# An antibody Fv against a nucleotidyl transferase domain

The target is a polymerase nucleotidyl transferase domain-containing protein from Hyphomicrobiales. Its binding site combines helices, strands and loops, with acidic and other polar groups set among hydrophobic side chains.

Target sequence: MRRLAEKQRAQVPVEIQPLIDAIKVRLNPESIWLFGSRARGDNRPDSDWDILVALPDDAKPELLDPLVAWTIKNEIGIPATILSTTSSDLAASWNSKNTIAYDVARGGRRLDV

Starting Fv: VH: QVQLQESGPGLVKPSETLSLTCTVSGFSLSDYNVHWVRQAPGKGLEWLGVISSEGNKVYNTPFTSRLTISVDTSKNQFSLKLSSVTAADTAVYYCARQNGLTLDHWGQGTLVTVSS VL: EIVLTQSPDFQSVTPKEKVTITCRASQSLLKFLHWYQQKPDQSPKLLIKHISTLHSGIPSRFSGSGSGTDFTLTINSLEAEDAATYYCQQNVGAIYTFGQGTKLEIK

Numbering runs sequentially along each chain. Binder residues always carry a VH or VL label, and unlabelled residues belong to the target. Every structure and outcome here is a computed prediction, with no binding experiment behind it.

At the start, VH faces Asp65, Leu67, Trp70 and Thr71, with VH Gln98 hydrogen-bonded to Asp65. VL covers Pro66, Trp70, Leu83, Thr99 and Ile100, and VL Lys31 forms a salt bridge with Asp89. Each variant is built on the running best, initially this Fv, and compared with it.

## 1. VL Leu30 to Asp

VL Leu30, in CDR-L1, rests against the target's Ile100. With Asp in its place, the variant underperforms in silico and yields no reliable pose. A carboxylate is costly to remove from water, so it is probably a poor partner for this hydrophobic side chain.

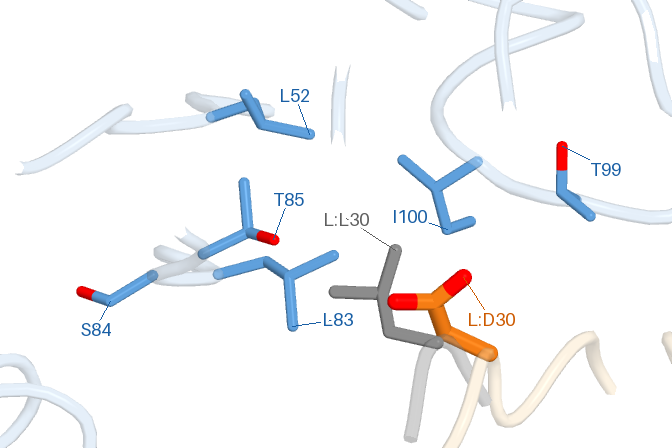
VL Leu30 to Asp, with the old side chain in gray, the new one in orange, and target residues including Leu52, Leu83 and Ile100 in blue. Each close-up shows one of several predicted models, with close polar atoms joined by dashes; the text counts only contacts that most of the models share.

## 2. VH Ser52 to Phe and VH Val58 to Trp

Two CDR-H2 residues become aromatic: VH Ser52, which contacts Leu67, and VH Val58, which contacts Trp70. The variant underperforms by a wide margin in silico, and its placement is uncertain. The rings may crowd the target helix, although neither can be blamed individually.

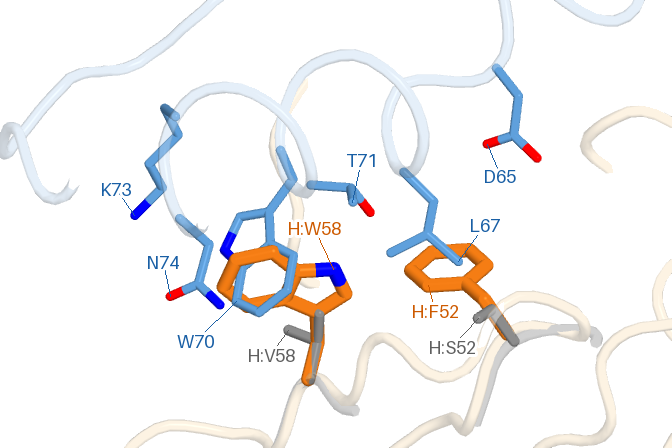
VH Ser52 to Phe and VH Val58 to Trp, overlaid on the earlier design's pose near target Leu67, Trp70 and Thr71.

## 3. VH Asn33 to Lys and VL Asn91 to Met

VH Asn33 in CDR-H1 grazes Asp65 and Leu67, while VL Asn91 in CDR-L3 grazes Pro66. Changed to Lys and Met, they give a design that underperforms in silico. No dependable model shows whether the lysine reaches Asp65. One or both longer side chains may lack room.

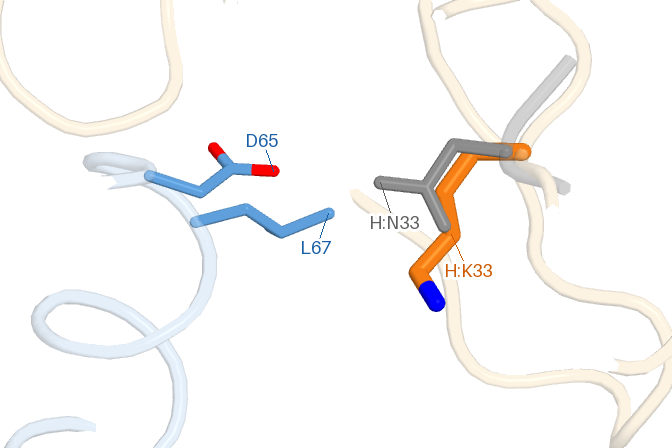
VH Asn33 to Lys, overlaid on the earlier design's pose beside target Asp65 and Leu67.

## 4. VL Asn91 to Ile

Here VL Asn91, in light contact with Pro66, changes alone to Ile. In silico the variant underperforms, with no well-defined complex. The slight original contact does not explain this; the amide may help to shape CDR-L3.

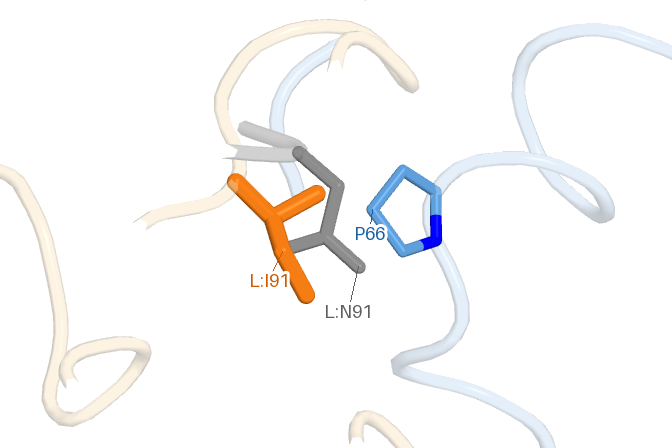
VL Asn91 to Ile beside target Pro66.

## 5. VH Asn56 to Met and VL Ala94 to Tyr

VH Asn56 in CDR-H2 lies against Thr71, and VL Ala94 in CDR-L3 against Trp70. The Met and Tyr pair underperforms in silico, leaving the starting Fv as the running best. The new contacts cannot be assigned reliably. Tyrosine may be too large beside Trp70, or Thr71 may favor a polar neighbor.

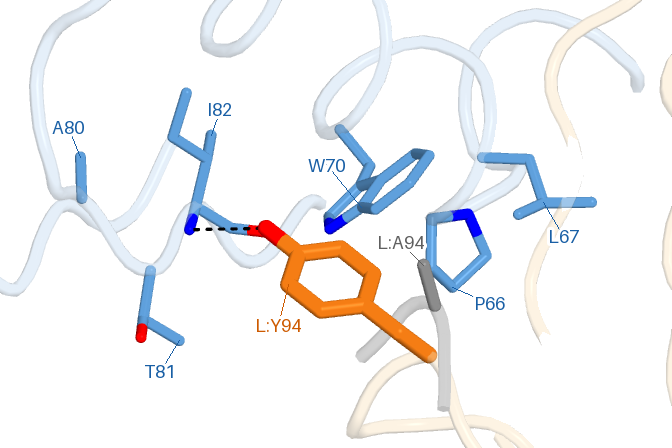
VL Ala94 to Tyr among target residues including Pro66, Leu67 and Trp70.

## 6. VL Ser28 to Asp

VL Ser28, in CDR-L1, sits against Thr99 and Ile100 and hydrogen-bonds to the Ile100 backbone. The Asp variant outperforms the running best by a large margin in silico and is carried forward.

VL Asp28 keeps the same partners and the backbone bond. Ile100 lies where a loop enters a helix, and the exposed backbone NH groups at such places often suit a carboxylate, which plausibly explains the gain. Elsewhere, VH Ser52 eases away from Leu67 and VL Val92 from Leu83.

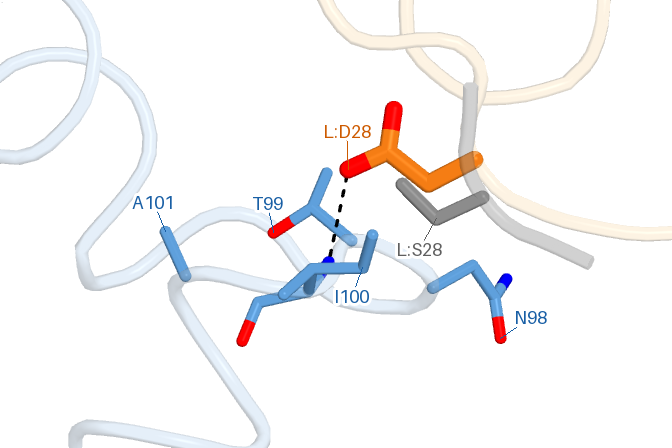
VL Ser28 to Asp beside target Asn98, Thr99, Ile100 and Ala101.

## 7. VL Leu30 to Tyr and VL Gly93 to Val

VL Leu30 contacts Ile100, and VL Gly93 in CDR-L3 only brushes Pro66. With Tyr and Val respectively, the design underperforms in silico.

VL Tyr30 lies against Leu52 and Thr85 instead of Ile100, VL Val93 skims Pro66 and Leu83, and VL Phe32 loses its contact with Pro66. Giving up Ile100 may be the cost, but the two changes are not separated.

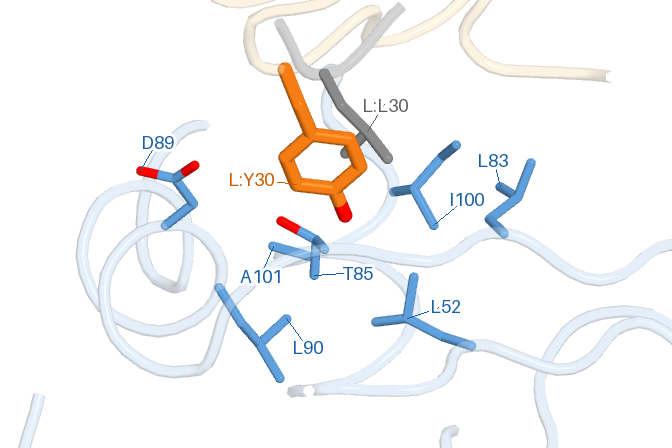
VL Leu30 to Tyr near target Leu52, Thr85 and Ile100.

## 8. VH Ser52 to Met and VH Asn56 to Ser

In the running best, VH Ser52 makes only marginal contact with Leu67, as does VH Asn56 with Thr71. Lengthening the first to Met and shortening the second to Ser gives a variant that underperforms badly in silico and has no trustworthy pose. Both large replacements for VH Ser52 accompany large setbacks, suggesting limited space, though neither is tested alone.

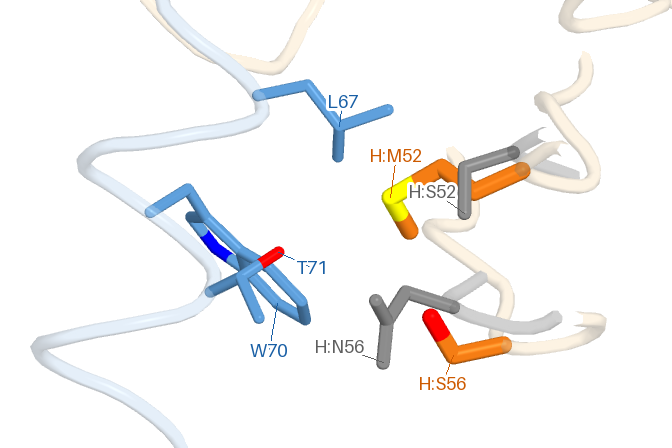
VH Ser52 to Met and VH Asn56 to Ser, overlaid on the earlier design's pose near target Leu67, Trp70 and Thr71.

## 9. VL Asp28 to Val and VL Gly93 to Met

Val replaces VL Asp28, which contacts Thr99 and bonds to the Ile100 backbone, and Met replaces VL Gly93 at the edge of Pro66. The combination underperforms in silico.

VL Val28 still meets Thr99 and Ile100, but its side chain cannot hydrogen-bond. VL Met93 reaches Thr81, while VH Val58 loses a contact with Leu67 and VL Phe32 one with Pro66. The missing backbone bond is a likely contributor.

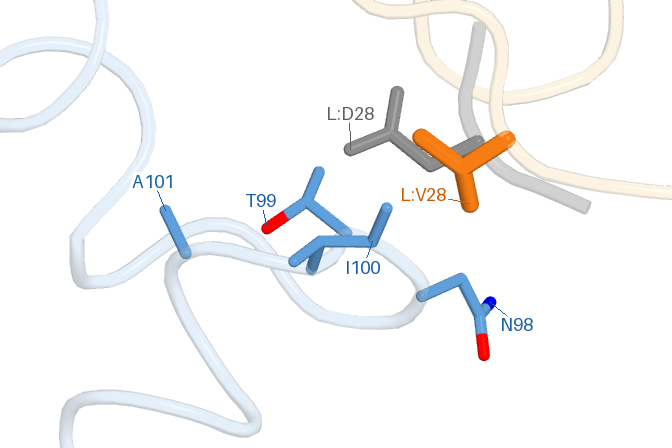
VL Asp28 to Val beside target Thr99 and Ile100.

## 10. VH Leu101 to Trp and VL Asp28 to Leu

VH Leu101 in CDR-H3 leans on Asp65, and VL Asp28 engages Thr99 and Ile100. With Trp and Leu at these positions, the variant falls far short, underperforming in silico with no settled pose. Leucine cannot supply the side-chain bond to Ile100, and tryptophan may crowd the loop around Asp65. Their shares of the loss are unknown.

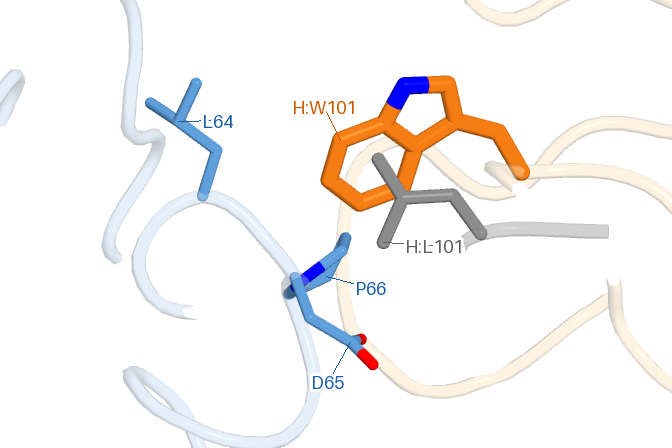
VH Leu101 to Trp near target Leu64, Asp65 and Pro66.

## 11. VH Val58 to Pro and VL Gly93 to Ile

VH Val58 rests on Leu67 and Trp70, while VL Gly93 just reaches Pro66. Together, Pro and Ile outperform the running best in silico, and both are retained.

VH Pro58 keeps both partners, and VL Ile93 lightly touches Pro66, Thr81 and Leu83. VH Asn56 settles against Trp70 and Thr71, although VH Val50 parts from Leu67 and VL Phe32 from Pro66. Adding proline and removing glycine both restrict the backbone, so either change may steady a useful conformation.

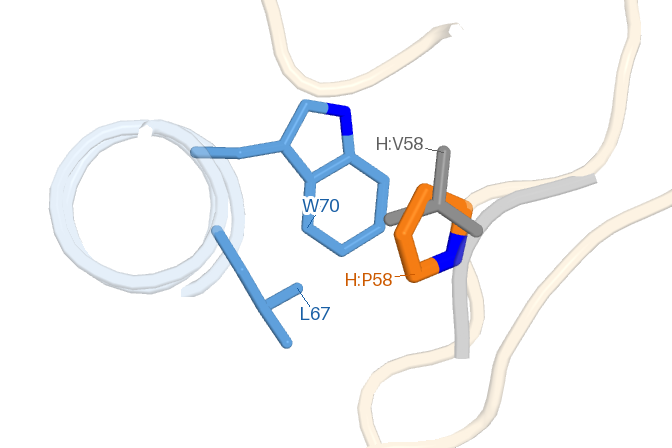
VH Val58 to Pro beside target Leu67 and Trp70.

## 12. VH Gly100 to Leu and VL Leu30 to Phe

VH Gly100 in CDR-H3 brushes Asp65, and VL Leu30 now sits loosely among Leu52, Leu83, Ser84, Thr85 and Ile100. Changing them to Leu and Phe produces a design that underperforms in silico.

VH Leu100 still only brushes Asp65, whereas VL Phe30 fits closely against Leu52, Thr85 and Ile100. These contacts do not explain the loss, and they show that closer packing need not mean a better design.

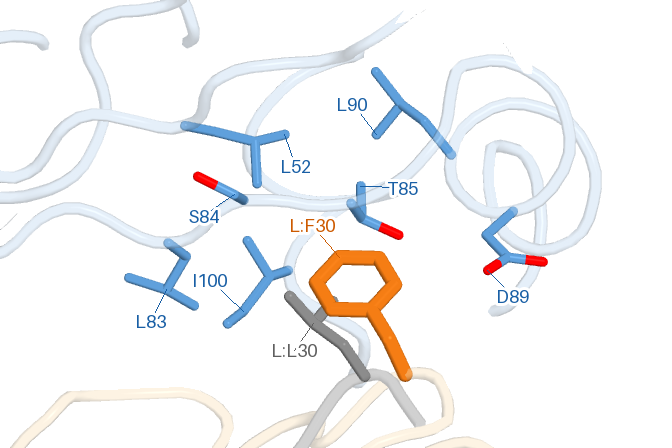
VL Leu30 to Phe among target residues including Leu52, Thr85 and Ile100.

## 13. VL Asp28 to Phe

VL Asp28, the partner of Thr99 and the Ile100 backbone, changes alone to Phe. In silico, this variant underperforms severely.

The ring contacts Asn98 and Ile100 without the hydrogen bond, and VH Asn56 slips away from Trp70. As a single change, this supports the inference that hydrophobic bulk cannot replace a small hydrogen-bond acceptor here.

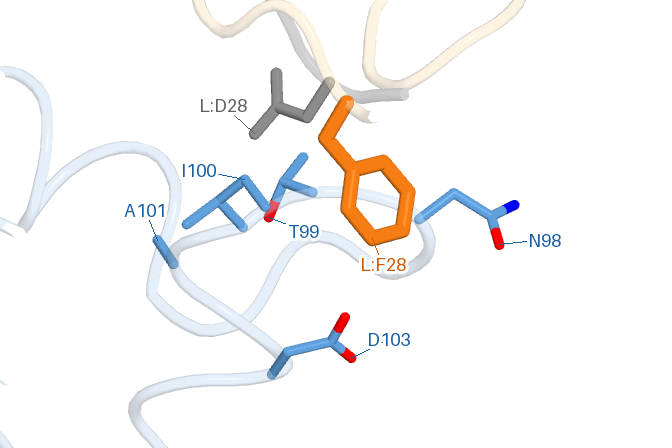
VL Asp28 to Phe near target Asn98, Thr99 and Ile100.

## 14. VL Ile93 to Val

VL Ile93, which skims Pro66, Thr81 and Leu83, is shortened by one carbon to Val. The variant performs about equally in silico, so Ile stays. Valine makes the same faint contacts, suggesting that the extra carbon contributes little.

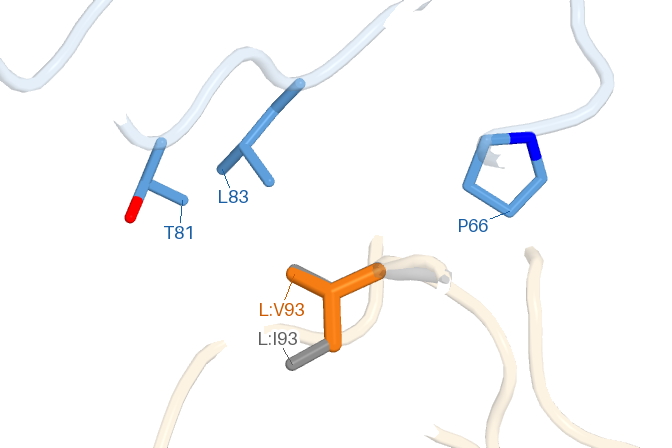
VL Ile93 to Val near target Pro66, Thr81 and Leu83.

## 15. VH Leu103 to Ile and VL Phe32 to Tyr

VH Leu103 in CDR-H3 has no consistent target contact, and VL Phe32 in CDR-L1 now lies against Leu64. The variant with Ile and Tyr outperforms in silico and becomes the running best.

VL Tyr32 hydrogen-bonds to the backbones of Leu64 and Ser84 and rests on Pro66. VH Ile103 still has no regular partner on the target, and VH Asn56 loses Trp70. The added hydroxyl, linking a target loop and strand, is the likelier source of the gain, but an indirect effect of VH Ile103 cannot be excluded.

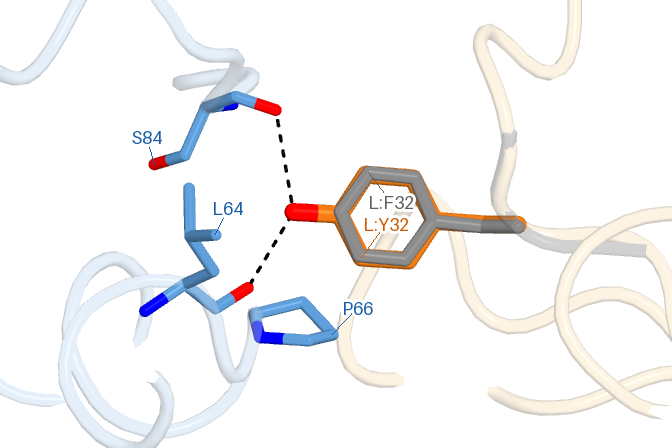
VL Phe32 to Tyr with target Leu64, Pro66 and Ser84.

## 16. VL Asp28 to Ser and VL Val92 to Pro

VL Asp28, against Thr99 and Ile100, returns to Ser, while VL Val92 in CDR-L3, at the fringe of Pro66 and Leu83, becomes Pro. This pair underperforms in silico.

VL Ser28 preserves the contacts and backbone bond, and VL Pro92 grazes Pro66, Ile82 and Leu83. VH Asn56 gains contact with Trp70, and VL Ala94 with Leu67. Loss of the negative charge is a plausible cause, consistent with variant 6, though the proline's effect is unresolved.

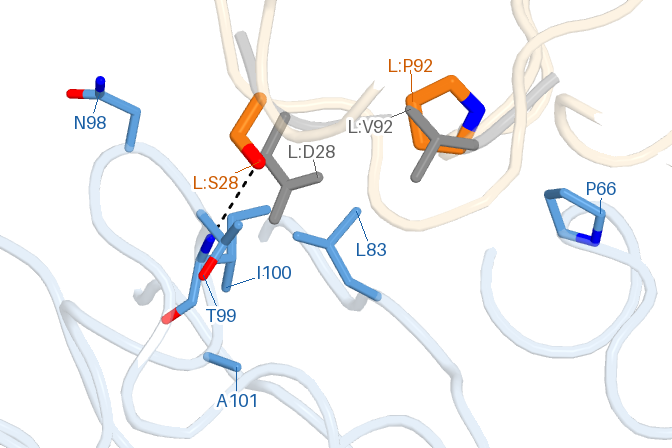
VL Asp28 to Ser and VL Val92 to Pro with target Pro66, Leu83, Thr99 and Ile100.

## 17. VL Val92 to Asn

VL Val92, lightly touching Pro66 and Leu83, changes alone to Asn. The result underperforms greatly in silico.

VL Asn92 makes glancing contact with Pro66, Leu83 and Ile100, and VL Ala94 gains Pro66. Such small shifts hardly account for the loss. One possibility is that the amide sheds water among nonpolar neighbors without finding a hydrogen-bond partner.

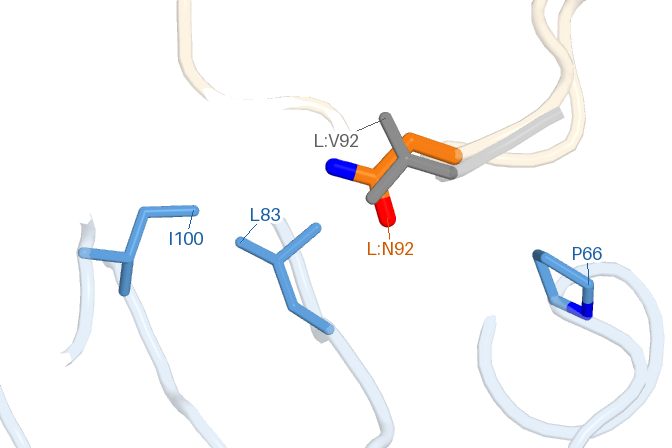
VL Val92 to Asn among target Pro66, Leu83 and Ile100.

## 18. VH Asn56 to His

VH Asn56 now both contacts Thr71 and hydrogen-bonds to it. The His variant roughly matches the running best in silico and is not adopted. Histidine keeps the contact without the bond, so either that bond matters little or the ring compensates for it.

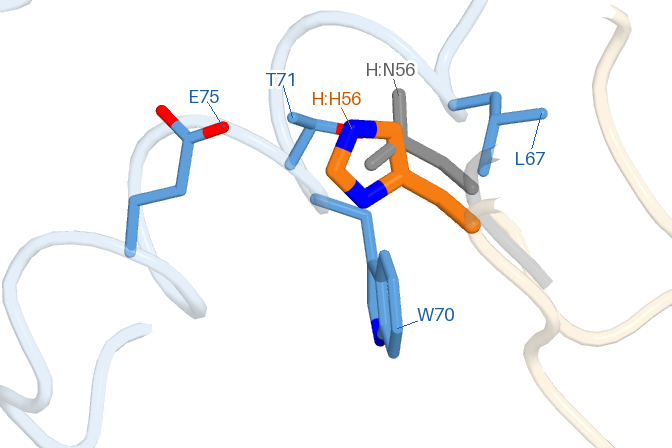
VH Asn56 to His near target Leu67, Trp70 and Thr71.

## The overall best design

Variant 15 is the best of the series and far outperforms the starting Fv in silico, with a confidently modelled interface. It carries VH Val58 to Pro, VH Leu103 to Ile, VL Ser28 to Asp, VL Phe32 to Tyr and VL Gly93 to Ile.

Final Fv: VH: QVQLQESGPGLVKPSETLSLTCTVSGFSLSDYNVHWVRQAPGKGLEWLGVISSEGNKPYNTPFTSRLTISVDTSKNQFSLKLSSVTAADTAVYYCARQNGLTIDHWGQGTLVTVSS VL: EIVLTQSPDFQSVTPKEKVTITCRASQDLLKYLHWYQQKPDQSPKLLIKHISTLHSGIPSRFSGSGSGTDFTLTINSLEAEDAATYYCQQNVIAIYTFGQGTKLEIK

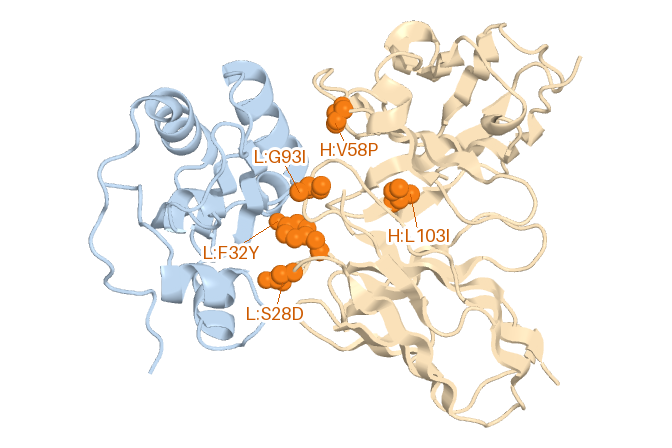
The whole final complex, with the target in pale blue, the binder in pale orange, and side chains that differ from the start as orange spheres.

## What this target wants from a binder

The predictions favor a CDR-L1 that engages the target's backbone. The clearest preference is for a short acidic side chain, VL Asp28, at the helix entrance by Ile100. VL Tyr32, introduced with a second change, offers a ring to Pro66 and hydrogen bonds to Leu64 and Ser84. The acidic Asp89 and Asp65 are met by positively charged VL Lys31 and polar VH Gln98, neither of which is varied.

Around these anchors, the favored design uses nonpolar side chains of modest size: VH Pro58 on Leu67 and Trp70, VL Ala94 on Trp70, and VH Leu101 on Leu64 and Asp65. There is some latitude at VH position 56, where Asn or His serves against Thr71, and at VL position 93, where Ile and Val fare alike.

The predictions disfavor hydrophobic replacements for VL Asp28, Asp in place of VL Leu30, Ile in place of VL Asn91, and Asn in place of VL Val92. The last two show that even lightly contacting residues can be sensitive. Large side chains at VH positions 52, 58 and 101 or VL positions 30 and 94 also appear unfavorable, although that evidence comes only from paired changes.